# Shaping an antibody interface against a helix-turn-helix protein

The target is a helix-turn-helix conjugative transposon-like domain-containing protein from Paenibacillaceae, possibly a single domain of it. The binder is an antibody Fv.

Target: MEAQNDPRVVPDDEFLTLLHRAKQNDPEAVLQLIELYKGDILRVSKYIHSPAEDAVSDIILEFLELIKEQEDQDK

Starting design: VH: QVQLQQPGAELVRPGASVKLSCKASGYPFVFHYMNWFKQRPDQGLEWIGRIRPVFGLIHYNQKFKDKAILTVDRSSSTAYMQLSSLTSEDSAVYYCTRGLMSGGRPIILEYWGQGTSVTVSS VL: DVVMTQTPLSLPVSLGDQASISCRSSQTLLDSDGNTNLHWYLQKPGQSPKLLIYKVSNRASGVPDRFSGSGSGTDFTLKISRVEAEDLGVYFCSQDLQDPLTFGGGTKLEIK

Here is the predicted structure of the unmutated complex.
């Protein structure tokens, strides 16, 4: 029987809380967001002509900049 | 409350192009995949592709890679799908949908637009 | 592509009956995390599809407990314990284990 709380499903309210915490520079929230987007980050890194570690770092920095640019309303 | 607004109908001529819109509200638009589906009356749902604005990451069903172009306008929180070289085979209802999780790739499609009926007629 | 096969194509019922819909996938839908990526949707006439059940047996928000899902491997079942008029429409199973996302051909639940 599957668990009552599926750990791979992040409800919208939990995601919004995580996004707000990351915008406030909470390092745990930042790491959790990076983990949520790990698959996408790795996929995008393959289109960058540079060593894999550098490509992933650049994508993570851009991702963090986008988090900081979000308005509190998330228009 | 997550909402995906699509126009109800588009009437187009064979050979033309059409750009379908899906205006999103109630969630942080750039961080979620938007999926697109085609449905004809005698056929099931066909996945066209998905786009995640935050990375500009697009995945197409290979069947549709020469038919559909997915784009977004971040400032208006609107996803677009352009269909080209229209034929009667493109007459269908087209849906935009958003999945349950914003990160990763789970595509459990909880939120659906109301669909746009595209009719291609000469 | 993962082929999703539903039976029956049409399921006439009387209100209050139990209904059972079968879905078979052309390959296992179990992923490396132990999740089975099989979902059920209901499309009522003139409406968009709505999620009913995700990952085999989990009811989506607002879905009554008369809907239940089961199965494993490649064989899956959606059951409705007491059909109500609001349950009528076309039911689809789907997989999102791999691209392209694929749906079954649908099962139309209708009144006898």
């Amino acid at each position: 029987m599957e668990a009552q709380n599926d750990p791979r499903v992040v409800p919208d309210d939990e995601f919004l809380t995580l996004l707000h915490r990351a915008k406030q520079n909470d390092p745990e929230a930042v790491l959790q967001l990076i983990e949520l987007y790990k698959g996408d980050i790795l996929r995008v890194s393959k289109y960058i002509h540079s060593p894999a570690e550098d490509a992933v770092s650049d994508i993570i920095l851009e991702f963090l900049e986008l988090i900081k640019e979000q308005e509190d309303q998330d228009k | 409350q997550v909402q995906l607004q699509q126009p109800g109908a588009e009437l187009v001529r064979p050979g033309a192009s059409v750009k379908l819109s899906c205006k999103a509200s109630g969630y942080p638009f750039v961080f979620h995949y938007m999926n697109w589906f085609k449905q004809r009356p005698d056929q099931g749902l066909e996945w066209i592709g998905r786009i995640r604005p935050v990375f500009g990451l697009i995945h197409y069903n290979q069947k549709f890679k020469d038919k559909a172009i997915l784009t977004v306008d971040r400032s208006s929180s609107t996803a677009y799908m352009q269909l080209s070289s229209l034929t009667s085979e493109d007459s269908a209802v087209y849906y935009c949908t958003r999945g349950l999780m914003s990160g990763g790739r789970p595509i459990i499609l909880e939120y659906w637009g109301q669909g746009t009926s595209v009719t291609v007629s000469s | 592509d993962v082929v999703m096969t539903q039976t029956p194509l049409s399921l006439p019922v009387s209100l209050g009956d139990q209904a059972s819909i079968s879905c078979r996938s052309s390959q296992t839908l179990l992923d490396s995390d132990g999740n089975t990526n099989l979902h059920w949707y209901l499309q009522k006439p003139g409406q968009s599809p709505k999620l009913l059940i995700y990952k085999v047996s989990n009811r989506a928000s607002g879905v009554p407990d008369r809907f239940s899902g089961s199965g494993s491997g490649t064989d899956f079942t959606l059951k409705i314990s007491r059909v109500e008029a609001e349950d009528l429409g076309v039911y689809f199973c789907s997989q999102d284990l791999q691209d392209p996302l694929t749906f079954g051909g649908g099962t139309k639940l209708e009144i006898k």

The site combines an oily helical surface (F15, L19, Y37, F63, L66, I67), the acidic residues D12 and D40, and an N-terminal loop that includes D6 through V10. Binder residues are marked HC (heavy chain) or LC (light chain), and unmarked residues are the target's. Numbering is sequential along each chain. The structures and outcomes that follow are computed predictions, plausible but untested by experiment.

## HC M to L at 101, LC Q to H at 98

The first variant changes M to L at HC position 101 and Q to H at LC position 98. The methionine rests on V10, while the glutamine has no steady contact. In the model, the pair appears to improve binding, and the variant becomes the current lead.

The pose shifts and HC L101 touches both V9 and V10, though HC L57 leaves R43 and V44. LC H98 stays unengaged. Branched leucine may fit the adjacent valines better, but neither change is tested alone.

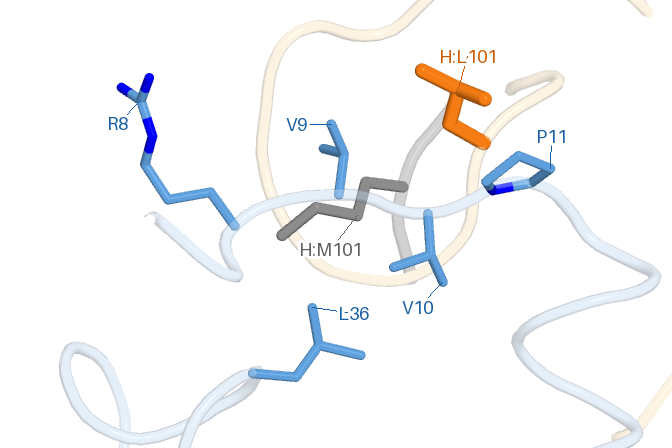
M to L at HC position 101 near V9 and V10, with the old side chain gray, the new one orange and target residues blue. Only one of the repeated predictions is pictured each time, with dashes for its possible hydrogen bonds; the text counts only contacts that most of the models share.

## HC S to T at 102, LC L to P at 101

HC S102 hydrogen-bonds to D12, pairs backbones with V10 and touches F15. It becomes T, and the non-contacting LC L101 becomes P. The complex is predicted to bind less tightly than the current lead.

In a shifted pose, the threonine touches only V9. Although it keeps a hydroxyl, its extra methyl may disturb the geometry those hydrogen bonds require.

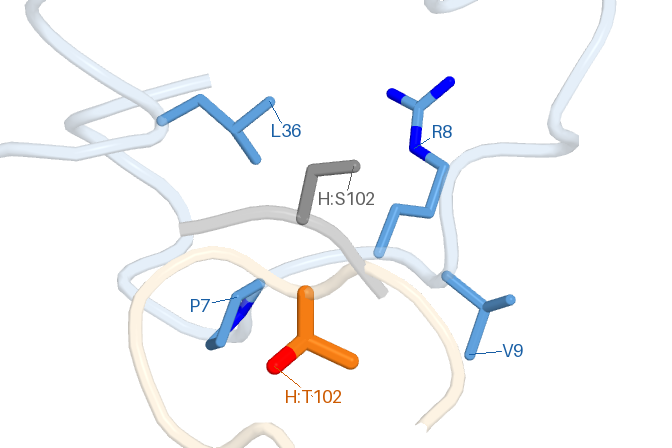
S to T at HC position 102 near R8 and V9, with the old binder laid onto the new pose.

## HC L to N at 100, HC R to G at 105

HC L100, which grazes D12, becomes N, and HC R105, which grazes V9, becomes G. The prediction is that this variant binds worse.

HC N100 meets V9 and the glycine has no steady partner. The pose moves and HC S102 loses its bonds to V10 and D12, a likely source of the cost.

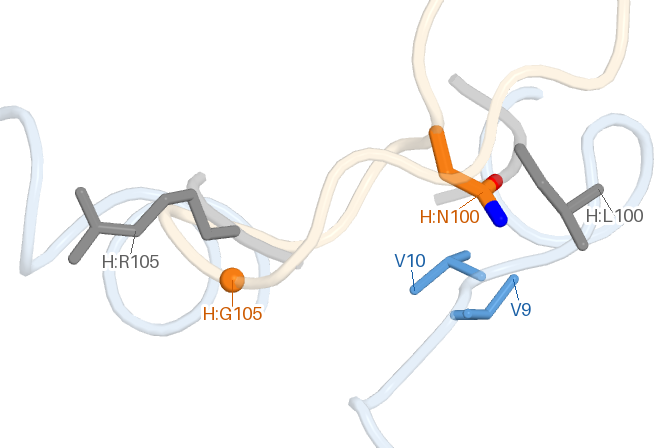
L to N at HC position 100 and R to G at 105 near V9 and V10, with the old binder laid onto the new pose.

## HC R to K at 52, HC L to R at 100

HC R52 lies against Y37 and forms a salt bridge with D40. It becomes K, while HC L100, at the edge of D12, becomes R. With these changes, modelled binding appears greatly diminished.

No reliable pose emerges, so contacts cannot explain the loss. Lysine keeps the charge but lacks the flat guanidinium group that may suit Y37, and a new charge at HC position 100 could also unsettle its loop.

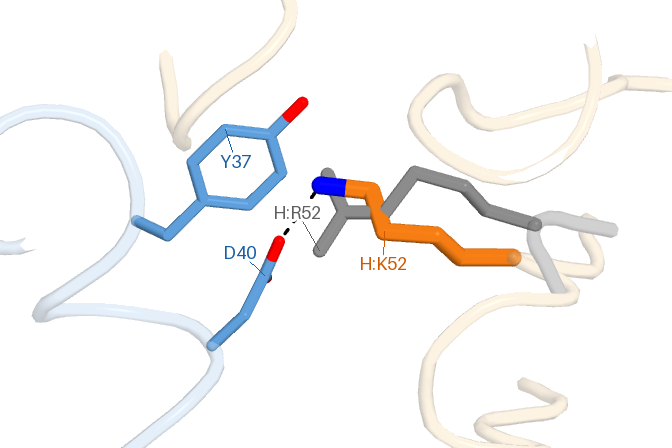
R to K at HC position 52, with Y37 and D40.

## HC P to A at 53, HC R to G at 105

HC P53, which has no steady contact, becomes A, and HC R105, lightly touching V9, becomes G. These changes appear to improve predicted binding, and both enter the current lead.

Neither new residue holds the target, so the contacts leave the gain unexplained. Altered loop flexibility is one possibility. The result also suggests that asparagine was the liability when this glycine was paired with HC N100.

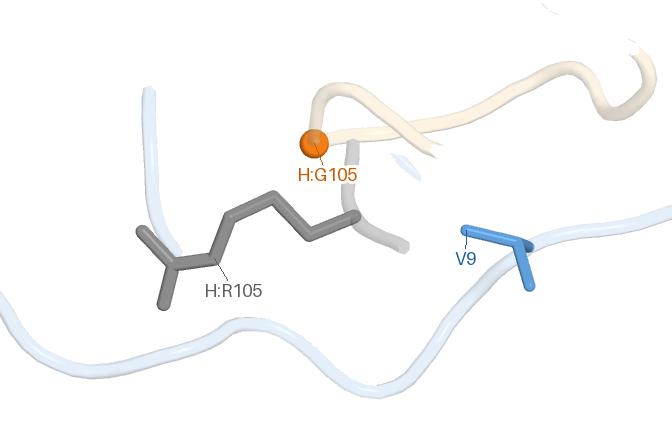
R to G at HC position 105, with V9.

## HC V to I at 30, LC D to Y at 33

HC V30, which brushes Q70, becomes I, and the unengaged LC D33 becomes Y. The modelled complex binds more tightly than the current lead and replaces it.

HC I30 reaches L66, and LC Y33 lies along D6, P7 and R8. HC P106 also meets D6, although LC D31 now sits near that like charge. The tyrosine plausibly offers the loop a broad surface while removing an acid, and isoleucine adds hydrophobic contact. Their contributions cannot be separated.

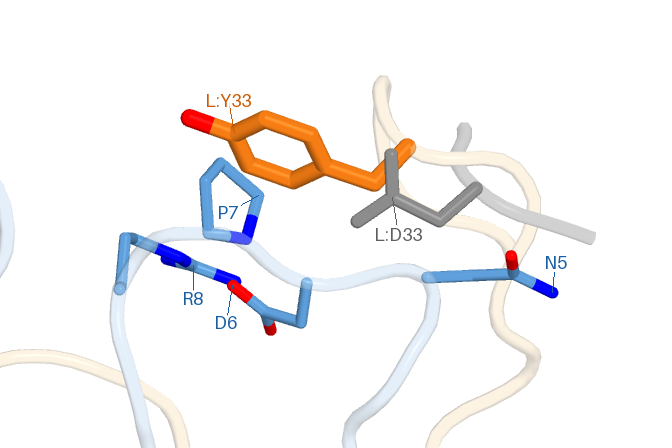
D to Y at LC position 33, with D6, P7 and R8.

## HC F to Y at 31, HC L to R at 101

HC F31 nestles among F15, L19, F63, I67 and Q70, with a backbone hydrogen bond to Y37. It becomes Y, and HC L101, on V9 and V10, becomes R. This variant is expected to bind far worse.

The model finds no dependable pose. Both changes bring polar groups to largely oily surfaces, so either could carry a desolvation cost.

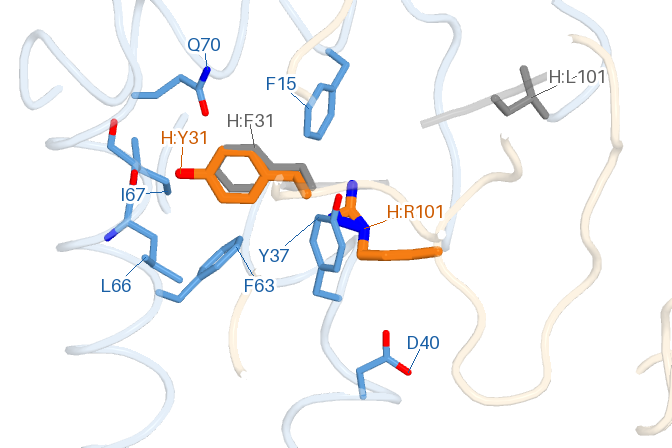
F to Y at HC position 31 and L to R at 101, laid onto the earlier pose, with F15, Y37 and F63.

## HC S to F at 102, HC G to H at 105

HC S102, bonded to V10 and D12, becomes F, and HC G105, skimming R8 and V9, becomes H. In their presence, computed binding appears diminished.

The phenylalanine only grazes R8 and L36, and the histidine finds no partner. The serine's bonds disappear, as do backbone bonds from HC G104 to R8 and L36. Added bulk probably keeps this loop from lying close to the target.

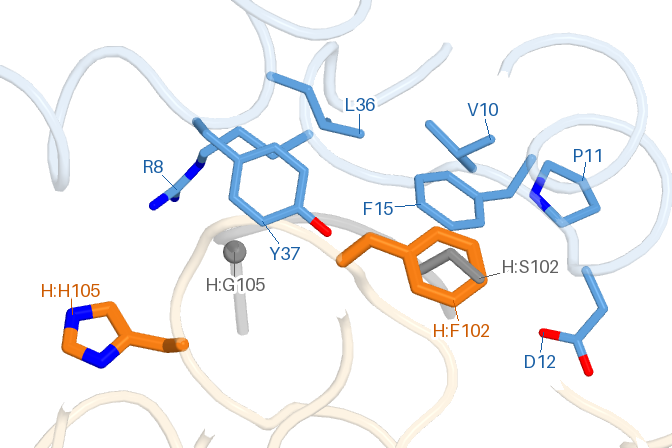
S to F at HC position 102 and G to H at 105, with R8, V10, D12 and L36.

## HC I to F at 30, HC S to L at 102

HC I30, against L66, becomes F, and HC S102, engaging V10, D12 and F15, becomes L. The pair appears to impair predicted binding severely.

HC F30 still touches L66. The leucine contacts V10 and F15 and pairs backbones with R8, but the hydrogen bonds made by HC S102 and HC G104 are gone. Hydrophobic contact seems a poor substitute for that network, though HC F30 may share the blame.

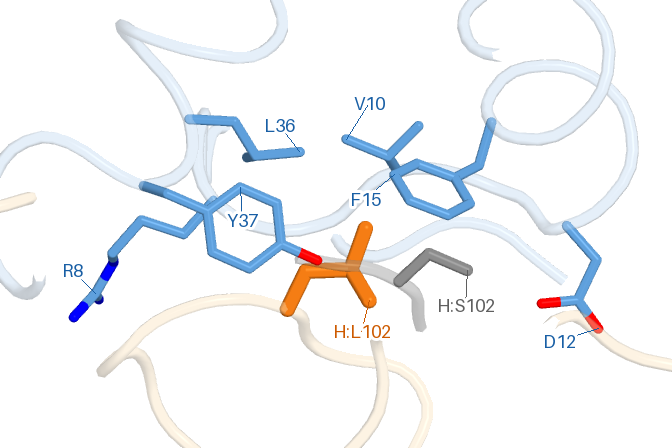
S to L at HC position 102, with R8, V10, D12 and F15.

## HC R to K at 52, HC L to N at 101

HC R52, the partner of Y37 and D40, becomes K, and HC L101, on V9 and V10, becomes N. The complex is computed to bind less tightly than the current lead.

Lysine keeps the salt bridge but loses Y37. Asparagine moves to R8 and V9, and HC S102 releases V10 and D12. New polar links from LC N35 and LC K55 to D6 apparently fail to compensate.

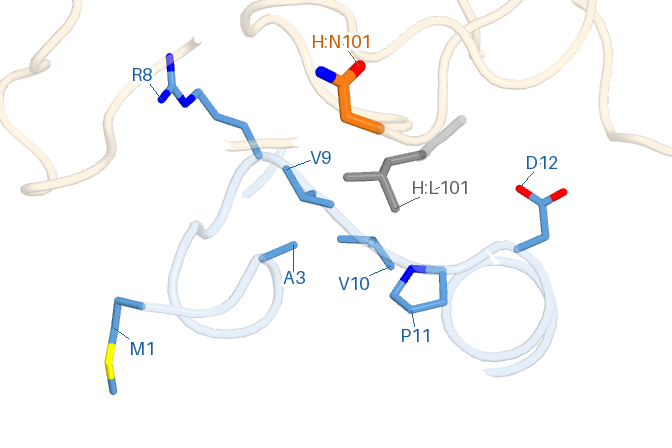
L to N at HC position 101, with R8, V9 and V10.

## HC P to R at 106, LC D to S at 31

HC P106, resting on D6, becomes R, and LC D31, close to the same acid, becomes S. The model's verdict is that this variant binds worse.

The arginine hydrogen-bonds to N5 and the serine brushes Q4. The pose shifts, with HC L101 taking over the V10 backbone bond from HC S102 and losing its valine packing. This slip in register may outweigh any relief of charge repulsion.

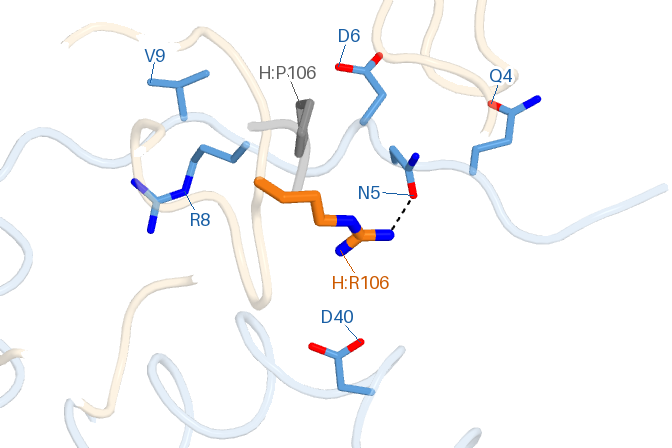
P to R at HC position 106, with Q4, N5 and D6.

## HC L to R at 57, LC Y to G at 33

HC L57, touching D40, becomes R, and LC Y33, covering D6 through R8, becomes G. With both present, predicted binding appears sharply diminished.

The pose is too uncertain to show whether arginine pairs with D40. Removing the tyrosine ring plausibly costs packing, but either change could be responsible.

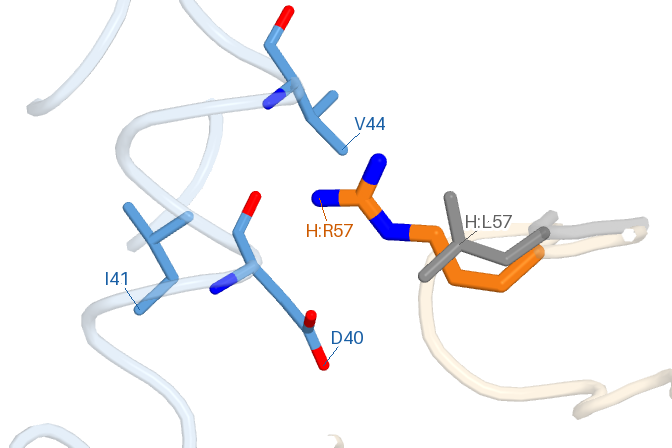
L to R at HC position 57, laid onto the earlier pose, with D40, I41 and V44.

## HC L to N at 57, LC Y to N at 54

HC L57, beside D40, and LC Y54, a framework residue without steady target contact, both become N. The changes appear to impair modelled binding greatly.

There is no trustworthy pose to interpret. The leucine may shelter the edge of the helical site, while the tyrosine may support the antibody's own loops.

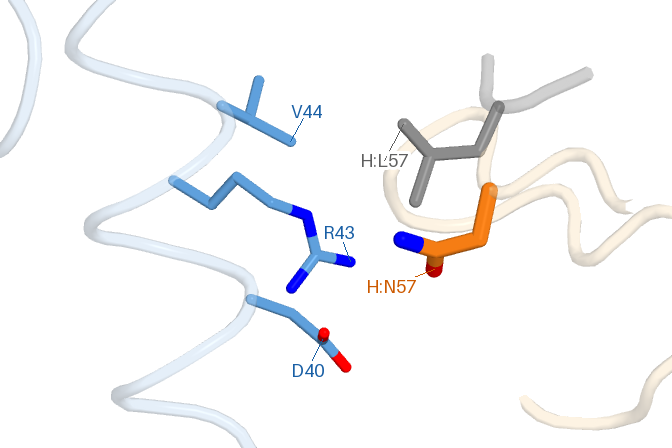
L to N at HC position 57, with D40, R43 and V44.

## HC F to D at 31, HC L to F at 100

HC F31, in the cluster around F15 and F63, becomes D, and HC L100, just reaching D12, becomes F. The complex is predicted to bind far less tightly than the current lead.

No pose is well defined. Aspartate removes a ring and brings charge to an oily pocket, a likely penalty, although the second change is not cleared.

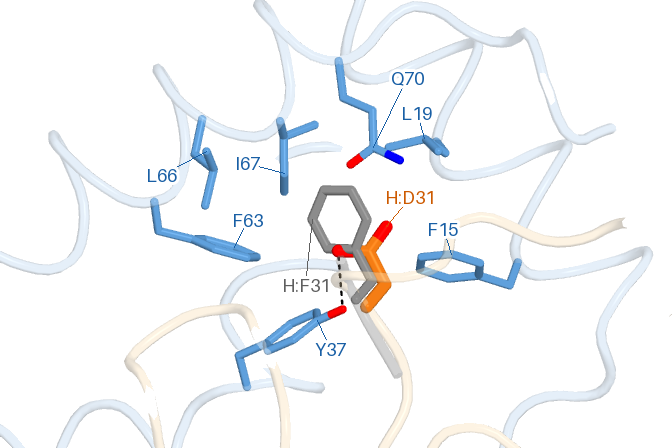
F to D at HC position 31, with F15, L19, F63 and I67.

## HC Y to H at 111, LC Y to E at 33

HC Y111, which grazes D12, becomes H, and LC Y33, along D6, P7 and R8, becomes E. This variant is expected to bind worse.

The histidine still grazes D12, but the glutamate retains only a faint touch on R8, and HC S102 loses its hydrogen bonds. An acid probably suits the neighbourhood of D6 less well than a ring does.

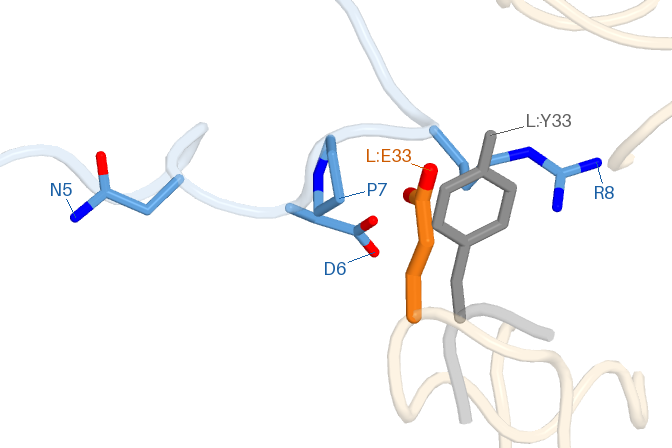
Y to E at LC position 33, with D6, P7 and R8.

## The final design and what the target favors

The best design overall: VH: QVQLQQPGAELVRPGASVKLSCKASGYPFIFHYMNWFKQRPDQGLEWIGRIRAVFGLIHYNQKFKDKAILTVDRSSSTAYMQLSSLTSEDSAVYYCTRGLLSGGGPIILEYWGQGTSVTVSS VL: DVVMTQTPLSLPVSLGDQASISCRSSQTLLDSYGNTNLHWYLQKPGQSPKLLIYKVSNRASGVPDRFSGSGSGTDFTLKISRVEAEDLGVYFCSQDLHDPLTFGGGTKLEIK

It carries HC changes of V to I at position 30, P to A at 53, M to L at 101 and R to G at 105, with LC changes of D to Y at position 33 and Q to H at 98. It is predicted to bind far better than the starting design, with a confidently modelled interface.

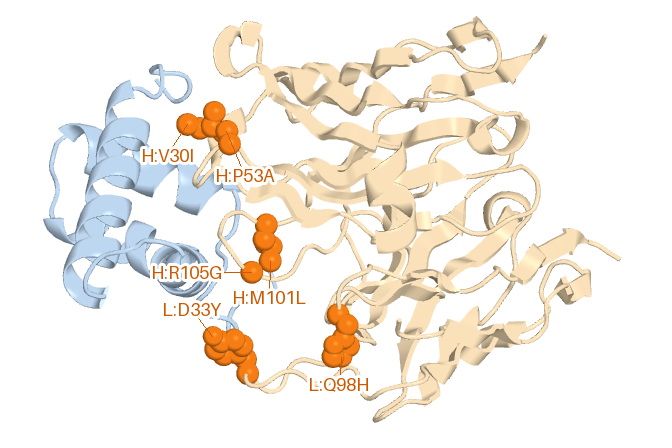
The final complex, with the target pale blue, the binder pale orange and the changed side chains as orange spheres.

On the helices, the predictions favor a hydrophobic core of phenylalanines at HC positions 31 and 55, bordered by HC P28, HC I30, HC V54 and HC L57. Around it, arginines meet the target's acids: HC R52 with D40, HC R98 with D12 and HC R74 with E69. Several of these positions are never varied, so their roles rest on contacts alone.

Along the N-terminal loop, the predictions favor leucine at HC position 101, a small hydrogen-bonding serine at 102, glycines at 104 and 105 and proline at 106, together with tyrosine at LC position 33. They disfavor polar groups at HC positions 31, 57 and 101, extra bulk at HC position 102, and loss of the LC Y33 ring. These are inferences from paired changes, but one pattern recurs: new contacts do not repay the loss of the bond between HC S102 and V10.